# Reshaping a nanobody against a SpoVT-AbrB domain-containing protein

The target is a SpoVT-AbrB domain-containing protein from Chloroflexota.

Target sequence: MPQLEKGGKWVFGWSIVGVGGEIAIPPAAFSEYGFRVGSEVLFLRGSRRSGGLIIGLPERLAQSKISLQSRVIEQGCIEAGGRIKIPEIAGVNPGSRLLVVRGSRLALSFLAYGPIVEIAQNHPEIEIFV

Starting nanobody, numbered sequentially along the chain: EVQLQASGGGLVQAGGSLRLSCAASGRILIAGWYAWFRQAPGKEREFVTAIFWVDAETSYTDSVKGRFTISRDNAKNTVYLEMNSLKPEDTAVYYCATGRPRSVELLRRPEEWDYWGQGTQVTVSS

Predicted complex (target, then binder):
Amino acid sequence: MPQLEKGGKWVFGWSIVGVGGEIAIPPAAFSEYGFRVGSEVLFLRGSRRSGGLIIGLPERLAQSKISLQSRVIEQGCIEAGGRIKIPEIAGVNPGSRLLVVRGSRLALSFLAYGPIVEIAQNHPEIEIFV
Amino acid sequence: EVQLQASGGGLVQAGGSLRLSCAASGRILIAGWYAWFRQAPGKEREFVTAIFWVDAETSYTDSVKGRFTISRDNAKNTVYLEMNSLKPEDTAVYYCATGRPRSVELLRRPEEWDYWGQGTQVTVSS
Repeated sequence: MPQLEKGGKWVFGWSIVGVGGEIAIPPAAFSEYGFRVGSEVLFLRGSRRSGGLIIGLPERLAQSKISLQSRVIEQGCIEAGGRIKIPEIAGVNPGSRLLVVRGSRLALSFLAYGPIVEIAQNHPEIEIFV
Repeated sequence: EVQLQASGGGLVQAGGSLRLSCAASGRILIAGWYAWFRQAPGKEREFVTAIFWVDAETSYTDSVKGRFTISRDNAKNTVYLEMNSLKPEDTAVYYCATGRPRSVELLRRPEEWDYWGQGTQVTVSS
């Protein structure tokens, strides 16, 4: 069930933001983006249209043709269990449900709202990660 | 915390070259800039150049463009300043710094930089 509509983004699942501000990265996304426990990652601001945030490895993001200095908001470290603490500057509150999608081949997107999130809410079969 | 150690200064004749190194240790600020500043006797500390760690985006003050090159080596956690065609007015103590200035315009402000190394003296004789 990775695409909710023809030509749409691949959906890895929902991630629920914990009381301490941490989330689990879905295992399939973890593998696809080359994350490891202990990896240093960059957080980028989510789009105005969907909010949330974007997570990627520095070496993959460096392949981007866009200027990173204006997009990067923080760095973080992947903890045991594929979990990571979301920086407060991202503006994502504990208890929030983020839709985890393939943003690009370089970075993983965590969407807070927007059209694909609304469609996903009608799909109870989408796995939820806590 | 990140710690910075600048080295490579010395005495050189005008037209000569030097390479400065800034070794970073501790937790490296990968979501940040690394910069060289300099301070001549009786003058304020001034911005020379900076590099954004992740993608190596650079910024240079006008007086050094074409003569100085900043670079970084991820494997050694080190920033370099290659200084060519040195002039007596380049004489100063050179400092490396790291931080997260929020815009290219803010790079020039020493107060925007969180961590500073010890200086290394560069003296250019005429």

All structures and outcomes described here are computed predictions, not laboratory measurements.

## CDR2 and target residues 58–69

The first mutant, V54A+R108P, is expected to be a much weaker binder than the starting design, which remains the baseline. In the binder's CDR2 loop, V54 rests against the target's nonpolar L42, P58, A62 and L68, while R108 in CDR3 has no stable contact. The mutant cannot be placed reliably on the target. Alanine offers less packing surface and proline could distort CDR3, but their effects cannot be separated here.

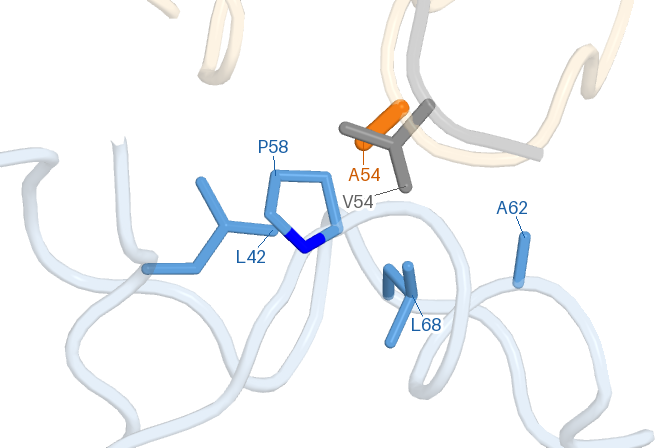
V54A near target L42, P58, A62 and L68, with the old side chain gray, the new one orange and target residues blue. These views use one predicted model apiece and draw its polar contacts as dashes; only those that persist from model to model count as bonds in the text.

D55F+E57D+R102M is predicted to strengthen binding and becomes the baseline. Binder D55 contacts target L68 and hydrogen-bonds to its backbone; F55 gives up that bond but spreads across target L61, S67, L68 and Q69. The shorter D57 keeps the hydrogen bond to target S67, and M102 drops a marginal contact with target Q69. Nearby, binder F52 moves from target L68 to V72. Burying a ring among leucines plausibly drives the gain, although no substitution is tested alone.

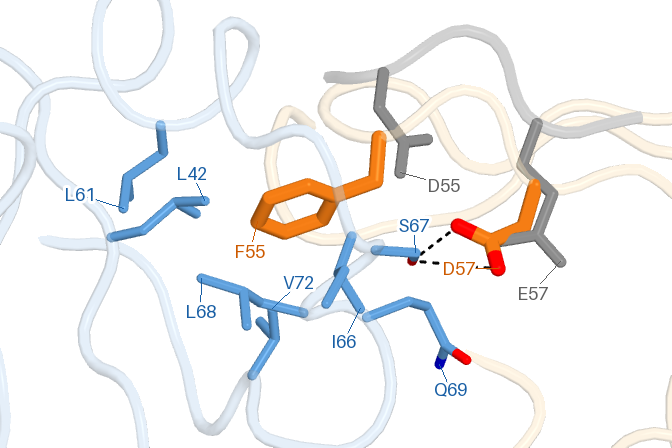
D55F and E57D among target residues including L61, S67, L68 and Q69.

## CDR1 and the target strand at Q75

L29F+A31S is strongly disfavored by the calculation. Binder L29 only grazes target Q75, whereas A31 sits against it and forms a backbone hydrogen bond. No dependable complex emerges for the mutant. Serine can make the same backbone bond, so the trouble may be a hydroxyl in a snug site, or the extra bulk at position 29.

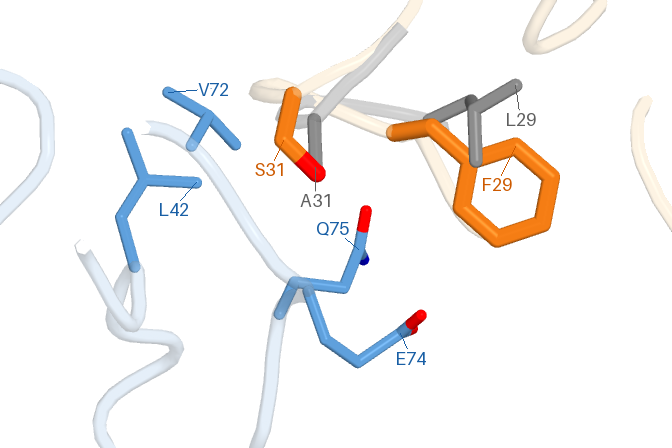
A31S and L29F overlaid on the baseline pose, with target L42, V72, E74 and Q75.

## Binder position 55 and the surrounding loops

The calculation finds F55Q+D57L+R100Y highly damaging. In the baseline, F55 covers target L61 and L68, D57 hydrogen-bonds to target S67, and R100 forms a salt bridge with target E74 and a hydrogen bond to the target's I73 backbone. The new contacts are uncertain, but each substitution removes potentially useful chemistry: a nonpolar ring, a hydrogen-bond acceptor and a positive charge.

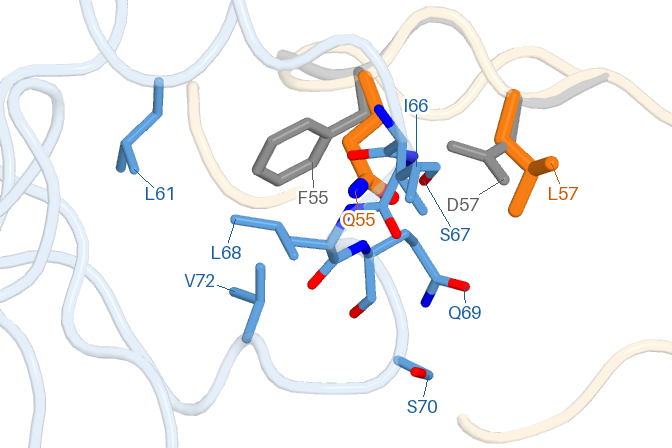
F55Q and D57L overlaid on the baseline pose, near target L61, S67, L68 and Q69.

V54I+F55H+D57K is predicted to weaken binding greatly. Binder I54 trades target L42 for L68, the more polar H55 reaches only target A62 and L68, and K57 loses the bond to target S67. Over in CDR1, A31 loses its backbone bond to target Q75, suggesting that changes in CDR2 can unsettle the other loop.

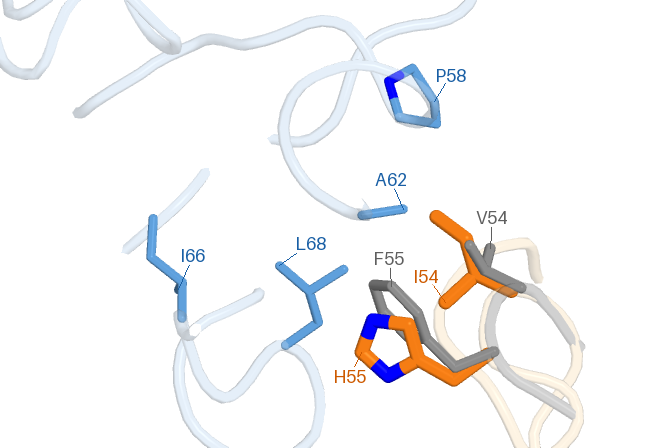
F55H and V54I with target P58, A62, I66 and L68, the old binder overlaid on the new pose.

With R27K+F55Y, the nanobody is expected to be a far weaker binder. Both substitutions look conservative, yet the model finds no convincing bound arrangement. Lysine may not reproduce the salt bridge from binder R27 to target E40, and tyrosine adds a hydroxyl to a ring lying against target leucines. Either could be responsible.

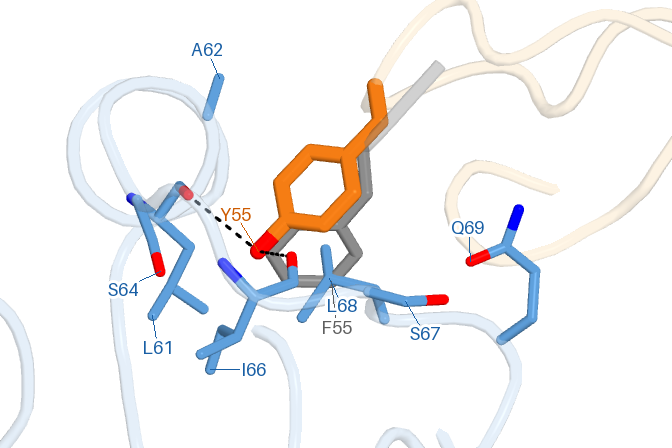
F55Y beside target residues including L61, A62, S67, L68 and Q69.

L29T+A31Y+F55V is heavily disfavored by the calculation. Binder L29 has little contact to lose, but tyrosine may be too large for the space A31 occupies beside target Q75, and valine probably cannot span the surface F55 covers. Without a trustworthy pose, these remain inferences.

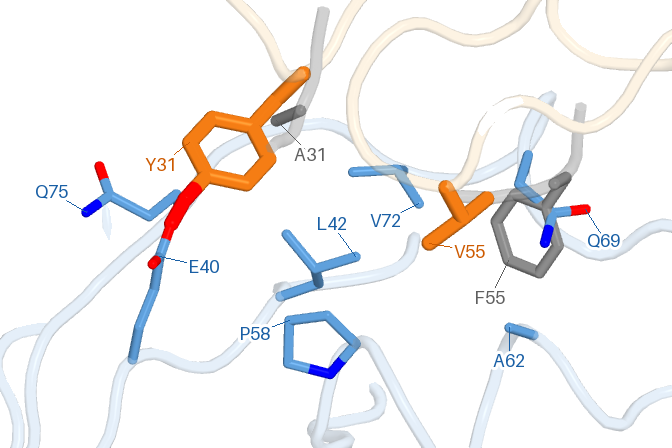
A31Y and F55V with target residues including L42, A62, Q69, V72 and Q75.

I28L+V54A is predicted to be advantageous, and both substitutions enter the baseline. Binder L28 keeps the backbone hydrogen bond to target Q75. A54 only brushes target L42, P58 and A62, which valine pressed against, while binder F55 gains target L42 and A62 and lets go of S67.

The smaller neighbor may leave room for the ring to settle on the nonpolar patch, though I28L could also contribute. V54A also appears in the first mutant, alongside R108P and without F55, so a substitution should not be judged from one combination.

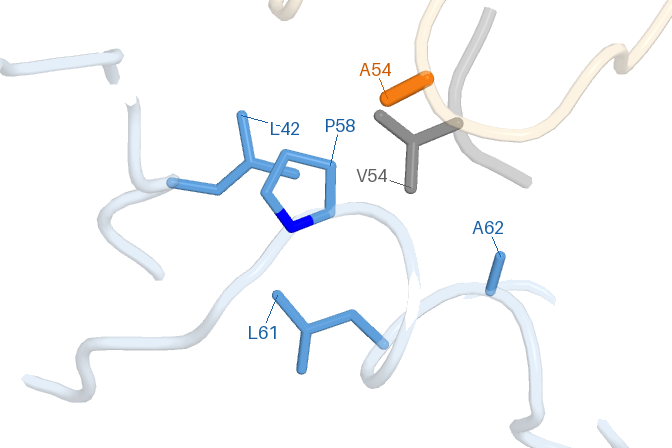
V54A facing target L42, P58, L61 and A62.

## Acidic residues in CDR3

E105S+D114E is favored by the calculation and is carried forward. Neither binder position makes a lasting contact with the target before or after, so the contacts do not explain the gain. Removing one negative charge or altering the loop's preferred shape might play a part.

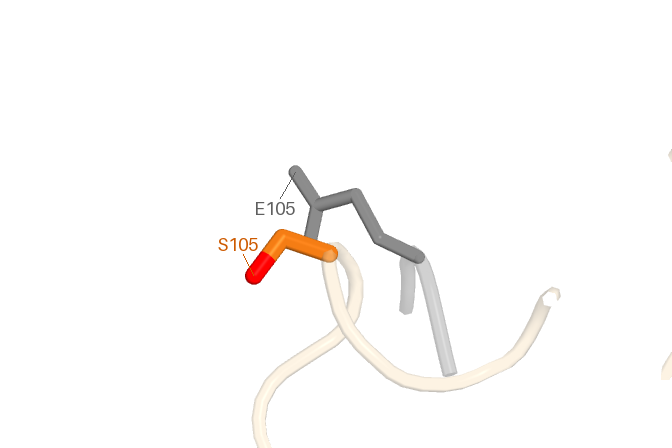
E105S, with no target residue close enough to be drawn.

## CDR1 and CDR2 around target L42

I30F+F52I is predicted to weaken binding sharply. Binder I30 lies against target E40, L42 and Q75 and bonds to Q75 through its backbone, while binder F52 leans on target Q69 and V72. The mutant has no well-defined placement. Because both positions stay hydrophobic, shape seems to matter at one or both.

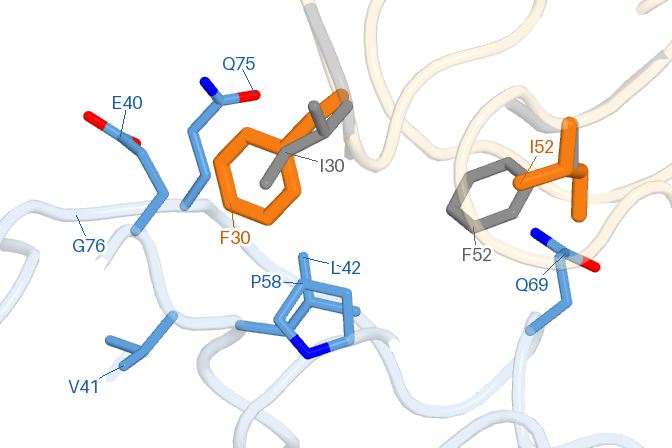
I30F and F52I overlaid on the baseline pose, near target E40, L42, Q69 and Q75.

A31I+A54L is expected to give a much weaker binder. Binder A31 fits against target E74 and Q75, and A54 borders the patch that F55 now occupies. The mutant's contacts cannot be assigned, but larger side chains could push CDR1 off the target strand or crowd the ring. A light contact does not necessarily mean there is space to fill.

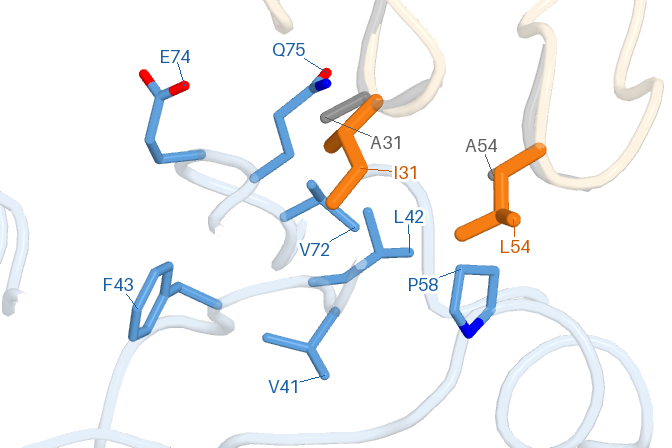
A31I and A54L overlaid on the baseline pose, near target L42, P58, E74 and Q75.

For R27M+I30G, the predicted effect is severely damaging. In this baseline, binder R27 rests on target Q75, which methionine hardly reaches. G30 keeps its backbone bond but loses isoleucine's packing on target E40, L42 and Q75. Binder L28 and A31 also lose their backbone bonds to Q75, suggesting that the replaced side chains help hold CDR1 in register.

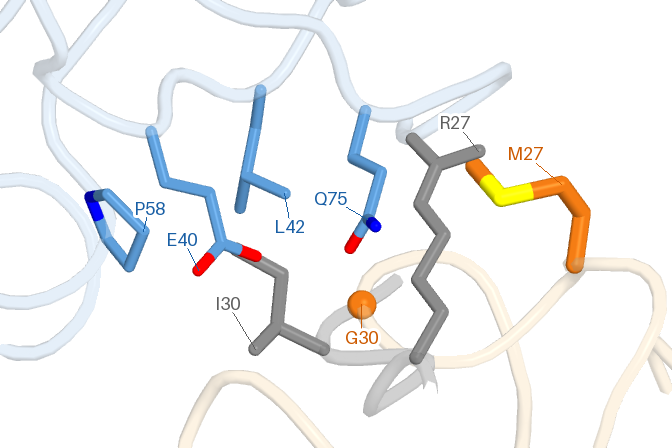
I30G and R27M with target E40, L42, P58 and Q75.

## The target surface from L61 to V72

The calculation finds F55D+D57S strongly unfavorable. Binder D55 hydrogen-bonds to the backbone of target L68 and Q69, but packs only against L68, whereas F55 also covers target L42, L61, A62, Q69 and V72. Binder S57 merely skims target S67 and Q69, without aspartate's hydrogen bond. The new polar bonds apparently do not repay these losses.

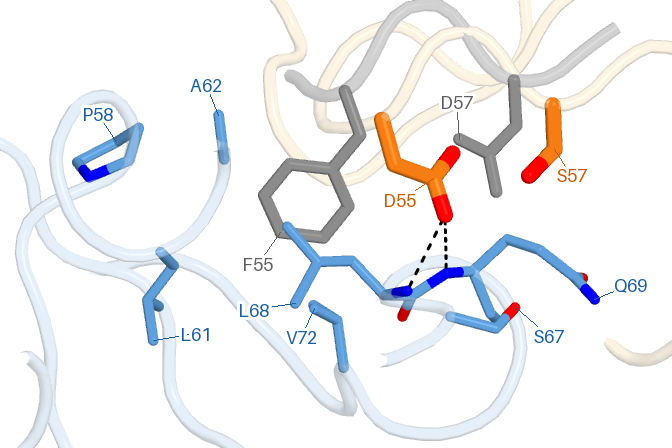
F55D and D57S among target residues including L61, A62, S67, L68 and Q69.

A54E+F55L is predicted to weaken binding substantially. No reliable pose is found, but in the baseline geometry glutamate would bring a charge beside the target's nonpolar L42, P58 and A62. Leucine keeps binder position 55 hydrophobic, yet lacks the broad, flat face of phenylalanine.

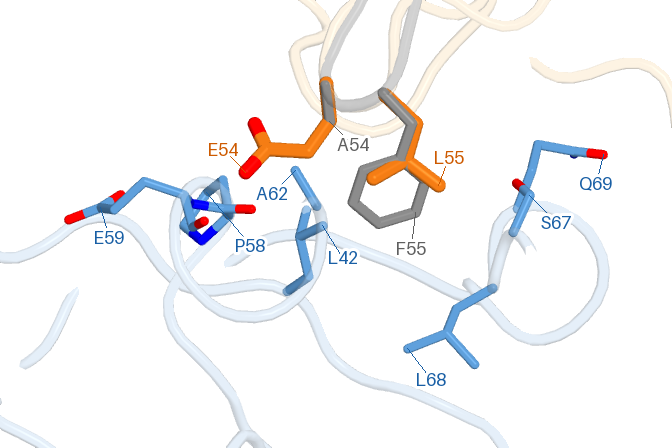
F55L and A54E overlaid on the baseline pose, near target L42, P58, E59, A62 and L68.

A31P+F52Y+F55L is expected to be a far weaker binder, and its position on the target is unresolved. Proline removes the backbone NH of binder residue 31, which could break the bond to target Q75. Tyrosine adds a hydroxyl near target Q69 and V72, and leucine again replaces the ring at 55. Any of these could contribute.

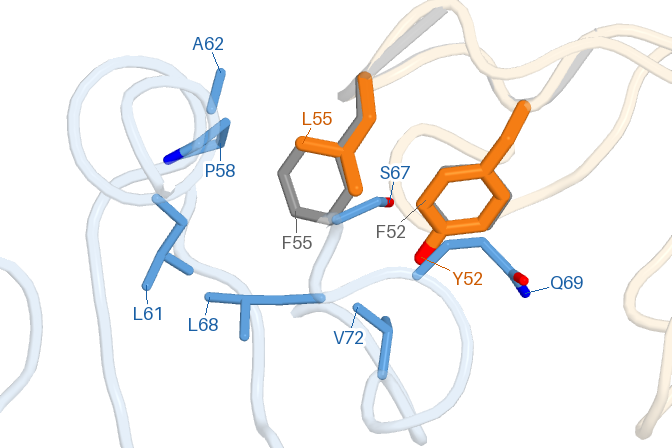
F55L and F52Y overlaid on the baseline pose, near target L61, L68, Q69 and V72.

## CDR3 around binder P101

G99A+S103H is predicted to strengthen binding and becomes the baseline. Neither binder position holds a steady target contact in either form, so there is no direct explanation. Alanine is less flexible than glycine and might steady the loop, but that is conjecture.

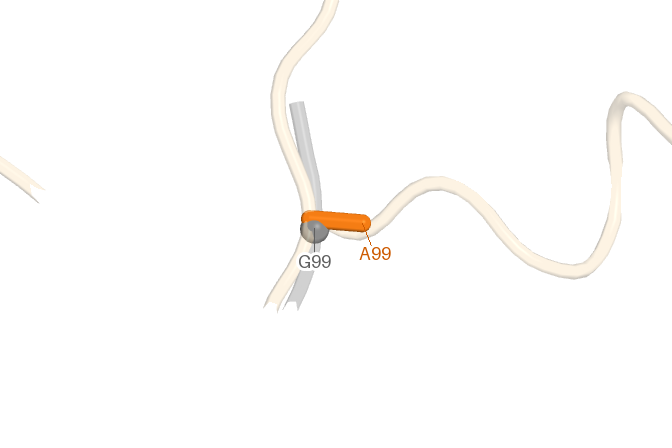
G99A, with no target residue near enough to be shown.

## The interface as a whole

The best design combines I28L+V54A+D55F+E57D+G99A+R102M+S103H+E105S+D114E. Its interface is modelled with confidence, and it is expected to be a much stronger binder than the starting nanobody.

Final sequence: EVQLQASGGGLVQAGGSLRLSCAASGRLLIAGWYAWFRQAPGKEREFVTAIFWAFADTSYTDSVKGRFTISRDNAKNTVYLEMNSLKPEDTAVYYCATARPMHVSLLRRPEEWEYWGQGTQVTVSS

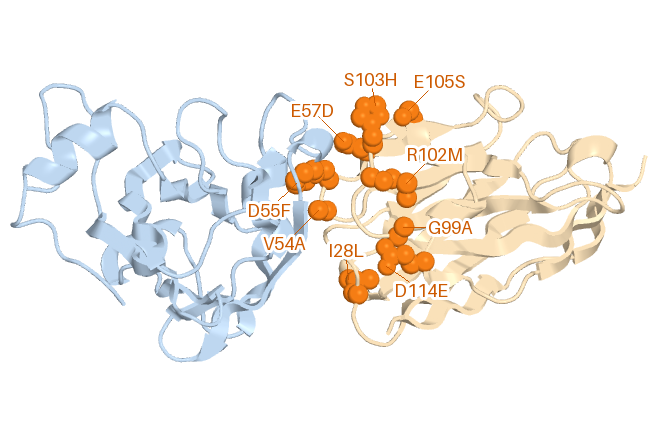
The final complex, with the target pale blue, the binder pale orange and side chains that differ from the start as orange spheres.

The predictions favor a binder with two anchors. In CDR1, the backbones of residues 28, 30 and 31 hydrogen-bond to target Q75, with isoleucine at 30 against target L42 and a small alanine at 31. In CDR2, phenylalanine at 55 covers target L42, L61, A62, L68, Q69 and V72, accompanied by alanine at 54, phenylalanine at 52 and an acidic residue at 57 that bonds to target S67. Binder W33 and P101 add packing on target Q69 and V72, respectively, and CDR3 positions outside the contact surface are also worth varying.

The calculation disfavors combinations that enlarge binder residue 31, replace I30 or F52, put bulk or charge at 54, remove the acid at 57, or exchange F55 for a smaller or more polar side chain. Because every mutant carries several substitutions, these predicted preferences are best supported where they recur, above all for the nonpolar aromatic ring at 55.